# Shaping a minibinder against GSK3-beta interaction protein

A phenylalanine stood out on a helix near the C-terminus of GSK3-beta interaction protein from *Xenopus tropicalis*, heading a stripe of leucines bordered by charged side chains. An 82-residue helical minibinder was modelled against this surface.

Target sequence: MEVDYNPMDLPVNTVYEDESEFRDLEGTDVKDMCLEAEAIVNDVLFAVGNMFVSKTLPCAVDVAYINVEIKEGTRYCLELTDAGLRVAGYAFDHLAEGLCSQYHETVYSLLDSLSPAYREAFGNALLQRLEALKRDGQS

Starting binder: SRERREERRERLKELLIEALELMVEEMPEDEEAAREAEEAIRSRDLNTLISLAIKFVKKLQAAGKFSVIHRVARLLMFAKNQ

Computed backbone of the complex, before any changes:
């Protein structure tokens, strides 16, 4: 039983119980973008080539930057703020000057727009999980 | 522990039914899918629900309906009401 998580066992860093541990009164009203950036990376790392929070660009309460290489090989630097996520540059740790890009409310929406392989990876993971449940769930 | 196993199976059925309903809404022109989902939901047979969910995810993936695939994945892979 100890190795049996609920049927929604997650691929990578989902052993973290919850992100709601930031619920003290002050923490609840103030989002820490640096902390959110790490959670975002952990959510989708399995579906991209590489992804990590920038160590050279600001990582603060109000803004953080995330480097991502999609499975197609293209690299982006993403900006995370209260407005959401947007493409801020086309190389790791580099902000393209004057770039106007659409904010997405979620990393899922942004990566869907950039990467066919990202879209397929999510669907394939869900199918693999369902196929495993089918083998285990009946008898 | 038998009670816990039965509770997990019932919870999984509930999640699969919710997933099927979400997916059918994204296939409004597919009358056969709607009938298959209604029958599977009425049956509450776990294997039937899982098999139909697999079929619908494949259809939606081929149709490029990734938003609902993410919602279903979050429902089935990342929900953690334990």
């Amino acid at each position: 039983m100890e190795v049996d998580y609920n049927p929604m066992d997650l691929p990578v860093n989902t052993v973290y119980e919850d992100e709601s541990e930031f619920r003290d009164l002050e923490g609840t009203d103030v989002k820490d973008m640096c902390l959110e950036a790490e959670a975002i990376v952990n959510d989708v790392l399995f579906a991209v080539g590489n992804m990590f929070v920038s160590k050279t660009l600001p990582c603060a309460v109000d803004v953080a930057y995330i480097n991502v290489e999609i499975k197609e090989g293209t690299r982006y630097c993403l900006e995370l703020t209260d407005a959401g996520l947007r493409v801020a540059g086309y190389a790791f740790d580099h902000l393209a000057e004057g770039l106007c890009s659409q904010y997405h409310e979620t990393v899922y929406s942004l990566l869907d727009s950039l990467s066919p392989a990202y879209r397929e990876a999510f669907g394939n993971a869900l199918l693999q999980r369902l196929e495993a449940l089918k083998r285990d769930g009946q008898s | 522990s038998r009670e816990r196993r039965e509770e997990r199976r019932e919870r999984l059925k509930e999640l699969l039914i919710e997933a099927l309903e979400l997916m059918v809404e994204e296939m409004p022109e597919d009358e056969e899918a709607a009938r298959e989902a209604e029958e599977a939901i009425r049956s509450r047979d776990l294997n039937t629900l899982i098999s139909l969910a697999i079929k619908f995810v494949k259809k939606l993936q081929a149709a490029g309906k990734f938003s609902v695939i993410h919602r279903v994945a979050r429902l089935l892979m990342f929900a953690k009401n334990q």

All structures and binding outcomes here were computer predictions, not measurements.

Initially, the binder's third helix laid Ile50, Ala53, Ile54 and Val57 along target Leu126, Leu127, Leu130 and Leu133, while its fourth helix covered target Phe122 and Tyr108. Each candidate was made from, and compared with, the best design so far, called the parent.

## 1. F66W and F78N

With F66W and F78N, the binder was predicted to bind slightly more strongly. On helix 4, the larger Trp66 kept the contact with target Arg119 and also reached target Asp112. In the following loop, Asn78 gave up phenylalanine's packing against target Leu10 and Phe122. The binder shifted, and its Gln61 lost a hydrogen bond to target Asn124. Neither substitution could be credited alone, and both were carried forward.

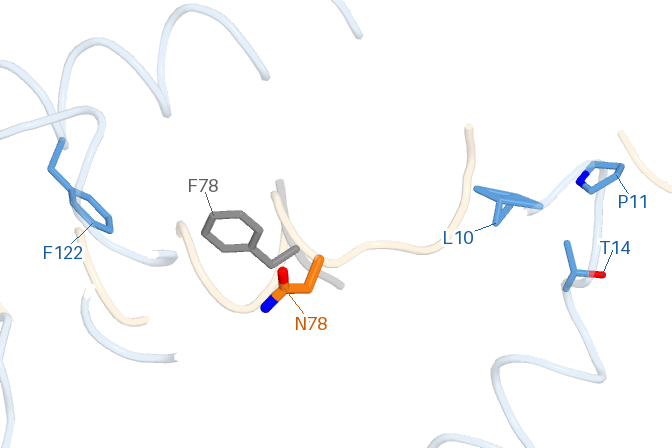
F78N near target Leu10 and Phe122, with the old side chain gray, the new one orange and target residues blue. The close-ups each come from a single predicted structure, whose polar contacts are dashed; only those that persist from model to model count as bonds in the text.

## 2. R74V and K80R

The R74V/K80R candidate was compared with the parent, and its predicted binding was slightly worse. Val74 still met target Tyr108. Loop position 80 left target Glu17 for target Met8, Asp9 and Leu10, adding backbone hydrogen bonds. These gains did not explain the decline, though short valine may have covered the tyrosine less well than arginine. The parent was kept.

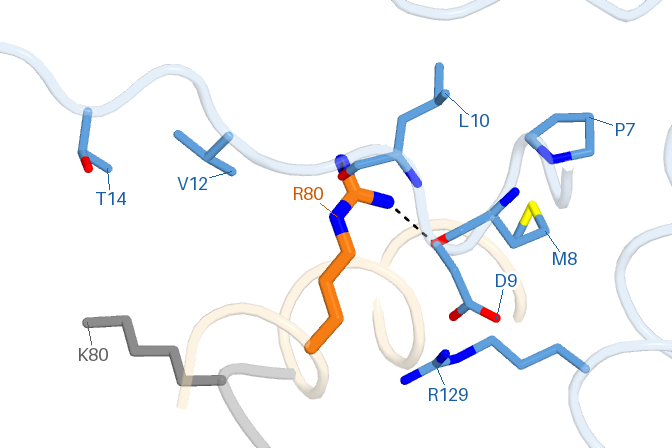
K80R beside target Met8, Asp9 and Leu10.

## 3. N47T, A73I and L76I

Combining N47T, A73I and L76I gave a loss in computed affinity. Thr47, like asparagine, only grazed the target. On helix 4, Ile73 added target Ala125 to its contacts with Phe122 and Leu126, while Ile76 lost leucine's firm seat on target Leu130. The binder moved, suggesting that beta-branched side chains fitted poorly where the helices met. None was retained.

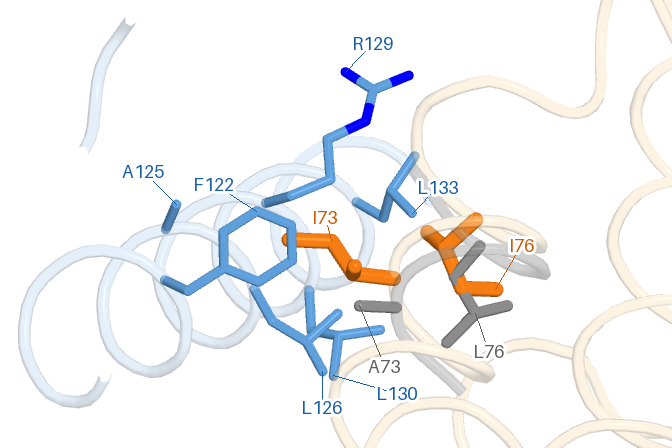
A73I and L76I among target Phe122, Ala125, Leu126 and Leu130.

## 4. K58R and Q61L

Once K58R and Q61L were introduced, binding was expected to stay about level. On helix 3, Arg58 added a salt bridge to target Glu131, and Leu61 added packing against target Leu127. However, the binder shifted and its Ser51 lost a hydrogen bond to target Lys134, so gains and losses may have cancelled. The parent stood.

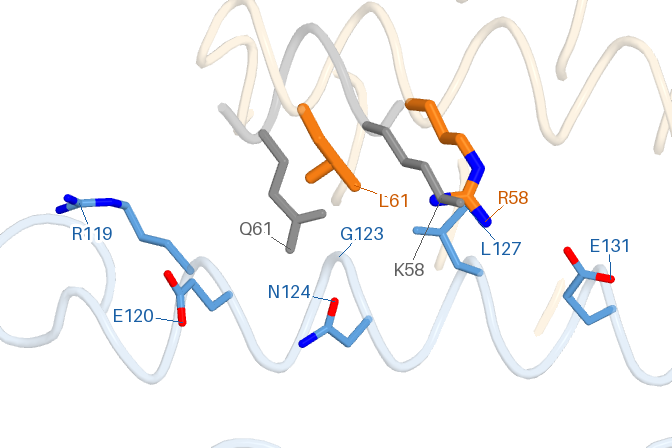
Q61L and K58R near target Gly123, Leu127 and Glu131.

## 5. A73G

With A73G alone, the binder was predicted to bind more strongly. Alanine's methyl group had pressed against target Phe122 and Leu126. Glycine scarcely reached either, but binder Met77, a turn along helix 4, gained contact with that phenylalanine. Although glycine usually costs helix stability, removing the methyl may have let neighbouring side chains settle more closely. This candidate became the parent.

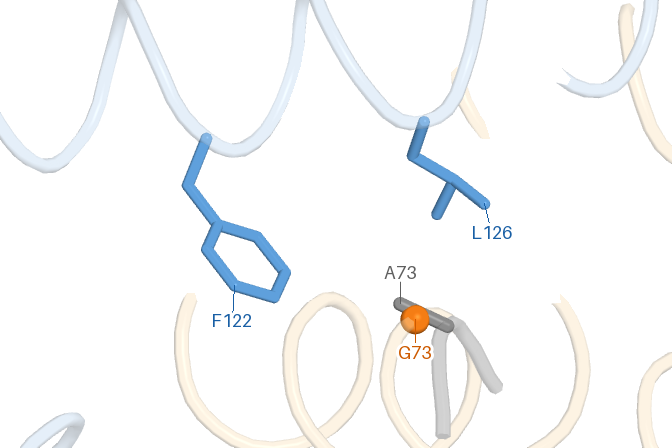
A73G opposite target Phe122 and Leu126.

## 6. A53S

Set against the new parent, A53S was judged about equivalent in modelled binding. Serine, only a hydroxyl larger, preserved this helix 3 contact with target Leu130. The binder's tail gained contacts near the target's N-terminus, while its Ser51 lost the bond to target Lys134. Alanine was retained.

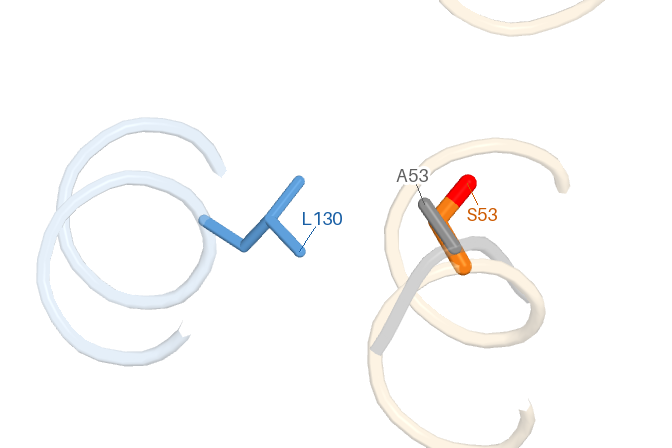
A53S beside target Leu130.

## 7. E31K, N47I and A79P

The E31K/N47I/A79P candidate showed a gain in predicted affinity. At the start of helix 3, Asn47 had only brushed target Lys134, Gly137 and Gln138, whereas isoleucine packed against them. A nonpolar group can rest on the carbon portions of polar side chains and on the backbone exposed at glycine.

Binder positions 31 and 79 made no lasting target contact before or after. Ile47 was thus the likeliest contributor, although it was not tested alone and the binder also shifted. All three substitutions entered the parent.

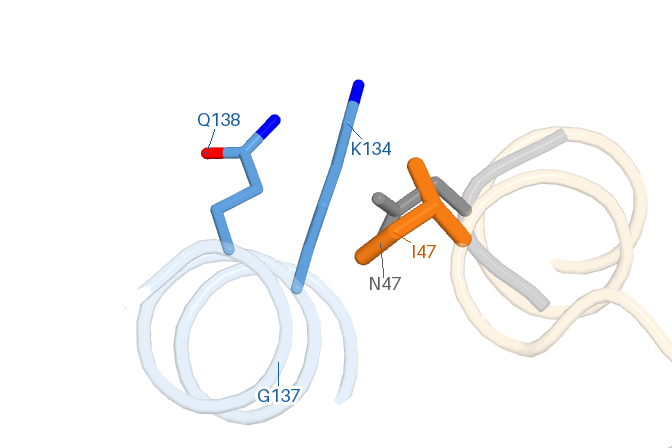
N47I beside target Lys134, Gly137 and Gln138.

## 8. L12V, H70M and R74F

After L12V, H70M and R74F, binding was expected to fall sharply. Val12, on helix 1, still touched target Leu133. Met70 stayed among the target's aromatic rings but lost histidine's hydrogen bond to target Tyr118. Phe74 reached beyond target Tyr108 to Asp43, Val44, Phe46 and Phe122.

The binder moved, separating its Ile69 from target Phe122 and its Leu76 from target Leu130. The new ring may have drawn helix 4 out of position. The candidate was dropped.

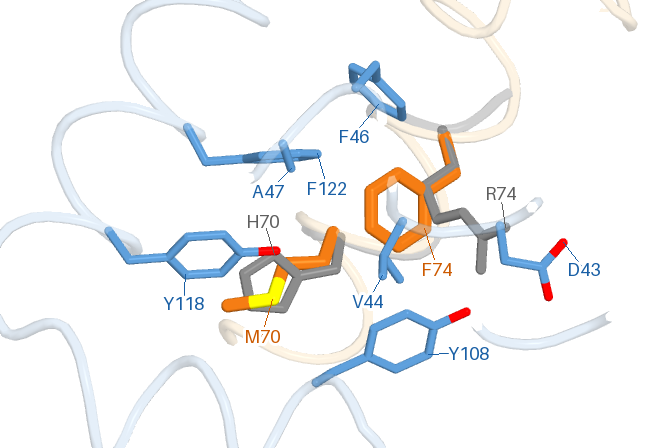
R74F and H70M near target Phe46, Tyr108, Tyr118 and Phe122, with the old binder laid onto the new pose.

## 9. I50D, W66H and L75F

Carrying I50D, W66H and L75F, the binder was predicted to bind slightly less strongly. Asp50 kept isoleucine's neighbours, target Leu130, Leu133 and Lys134, and hydrogen-bonded to the lysine's backbone. His66 kept tryptophan's partners, and position 75 remained off the interface. Binder Ile47, Ser51 and Leu76 each lost contacts, and a charge beside leucines may have cost more than the new bond repaid. The parent remained.

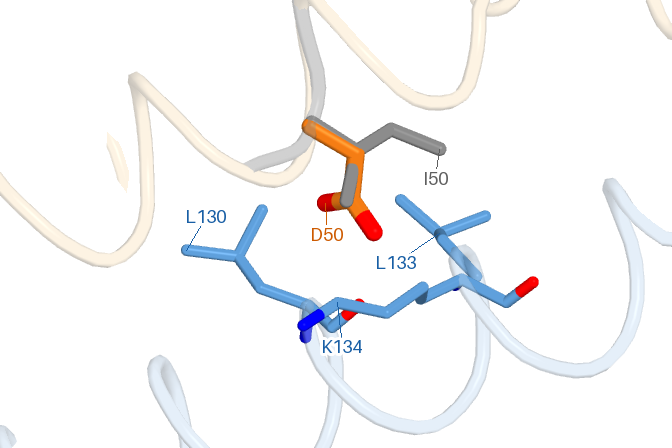
I50D among target Leu130, Leu133 and Lys134.

## 10. H70Q

When H70Q was compared with the parent, its computed binding was about equivalent. Glutamine reproduced histidine's packing against target Tyr108, Tyr118 and Phe122, kept the bond to Tyr118 and added another to target Asp112. The amide seemed a fair substitute for the polar ring, although binder Ile69 and Leu76 lost some packing. Histidine stayed.

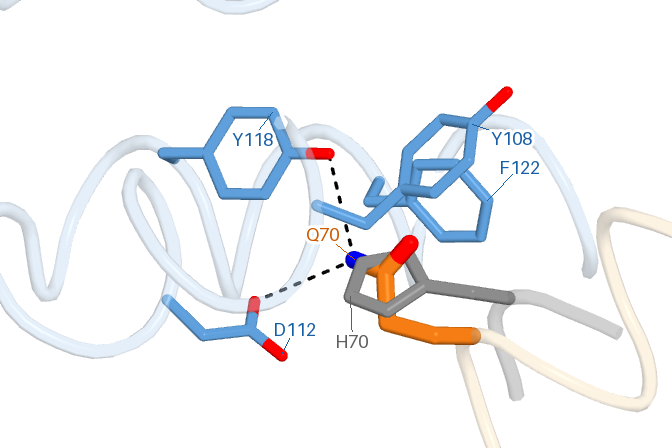
H70Q among target Tyr108, Asp112, Tyr118 and Phe122.

## 11. I54Q, V72E and Q82E

Together, I54Q, V72E and Q82E produced a large loss in predicted affinity. Gln54 remained on target Leu130 and formed hydrogen bonds to target Glu131 and Lys134. Glu72 abandoned valine's contact with target Leu126, and terminal Glu82 lost a faint contact with target Arg129. The binder shifted, loosening its Ala53 and Ile69. New hydrogen bonds apparently could not replace nonpolar cover on the leucine stripe, and the candidate was discarded.

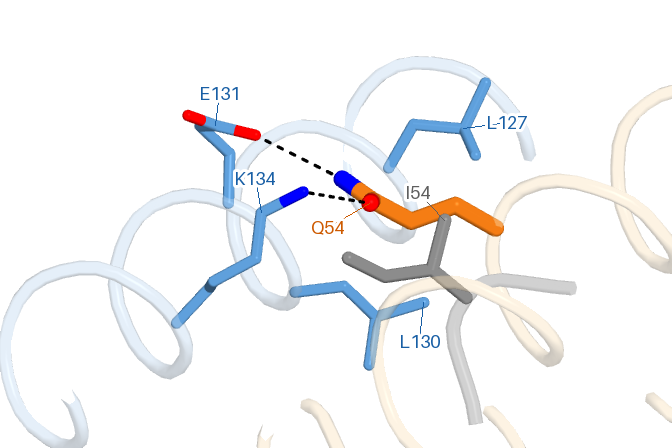
I54Q near target Leu127, Leu130, Glu131 and Lys134.

## 12. I69N, L76D and N81F

Once I69N, L76D and N81F were made, binding was expected to decrease greatly. Position 69 slid from target Phe122 to Leu126. Asp76 lost leucine's hold on target Leu126 and Leu130 and merely skimmed target Arg129, while loop position 81 stayed unengaged. Polar groups are costly to remove from water, which plausibly explained why the interface rearranged. The parent was kept.

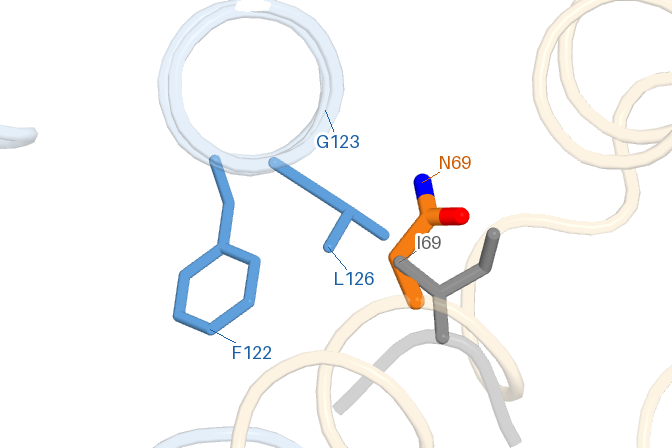
I69N near target Phe122, Gly123 and Leu126.

## 13. L12W and I47L

With L12W and I47L, the binder was predicted to bind about as strongly as before. Trp12 kept target Leu133 and reached target Arg129, while Leu47 covered the same residues as isoleucine. Binder Ser51 lost its hydrogen bond. Both substituted positions seemed to tolerate another hydrophobic shape, but neither change was adopted.

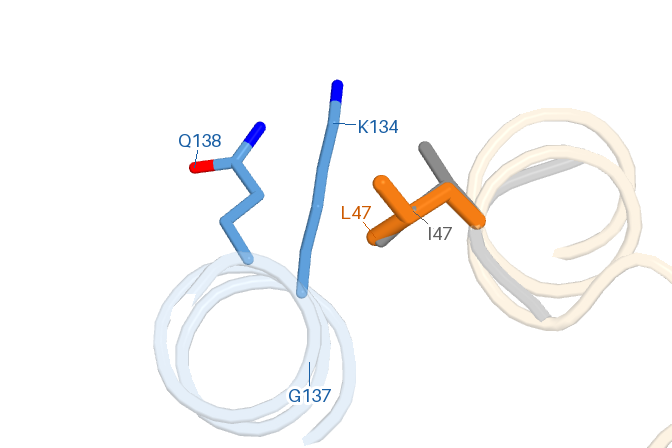
I47L beside target Lys134, Gly137 and Gln138.

## 14. V57I, W66F and H70S

Against the parent, V57I/W66F/H70S was judged roughly equal in modelled binding. Ile57 kept valine's contacts with target Leu126 and Leu127, and Phe66 held target Arg119 but released Asp112. Small Ser70 left the aromatic cluster and hydrogen-bonded to that aspartate instead. The lost packing made this result hard to explain, though the bond may have compensated. The parent was unchanged.

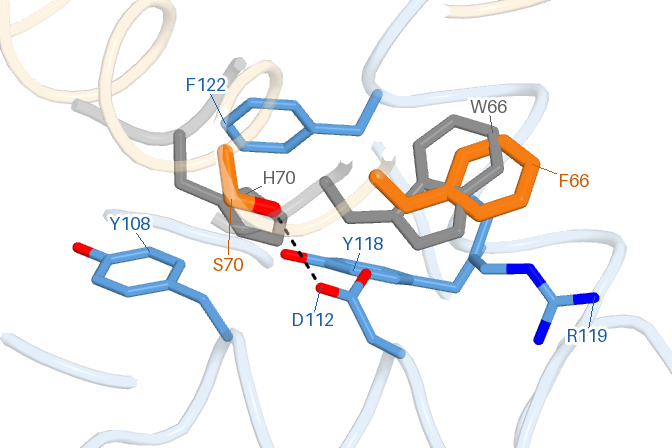
H70S and W66F near target Tyr108, Asp112, Tyr118 and Arg119.

## 15. I69V

I69V brought essentially no change in computed affinity. Shorter by one carbon, valine only grazed target Phe122, where isoleucine had packed, and binder Arg74 gained a salt bridge to target Asp43. Close packing at position 69 therefore appeared dispensable, at least with a nonpolar replacement. Isoleucine was retained.

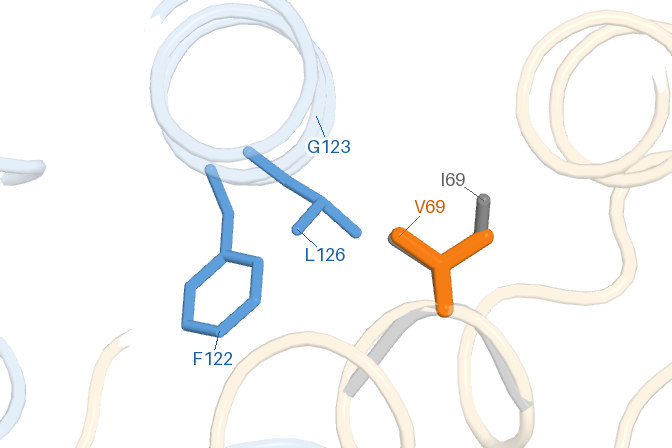
I69V near target Phe122, Gly123 and Leu126.

## The resulting design and the target's preferences

Candidate 7 was the best overall, with predicted binding far better than the start and a confidently modelled interface. It carried E31K, N47I, F66W, A73G, F78N and A79P.

Final binder: SRERREERRERLKELLIEALELMVEEMPEDKEAAREAEEAIRSRDLITLISLAIKFVKKLQAAGKWSVIHRVGRLLMNPKNQ

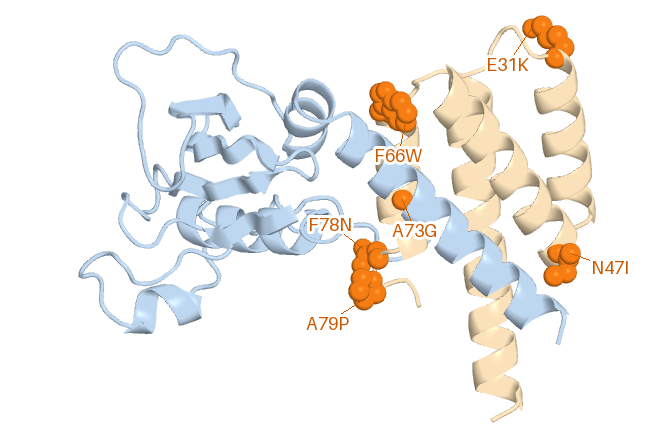
The final complex, with the target pale blue, the binder pale orange and side chains that differ from the start as orange spheres.

The predictions favored continuous nonpolar cover over target Phe122 and the leucine stripe, supplied by binder Ile50, Ile54 and Val57 on helix 3 and Ile69, Val72, Leu76 and Met77 on helix 4. The clearest single preference was for glycine at binder position 73, opposite the phenylalanine.

At the edges, they favored isoleucine or leucine at binder position 47, against the end of the target helix, and a hydrogen-bonding side chain at 70, near target Tyr118 and Asp112. Position 66 accommodated several aromatic rings beside target Arg119, and arginine remained the best-supported choice at 74, against target Tyr108.

The changes to avoid were inferred from combined substitutions: polar or charged replacements at binder positions 54, 69, 72 and 76, bulk at 73, and phenylalanine at 74 paired with methionine at 70. Extra peripheral contacts did not rescue predicted binding when the central hydrophobic face was displaced.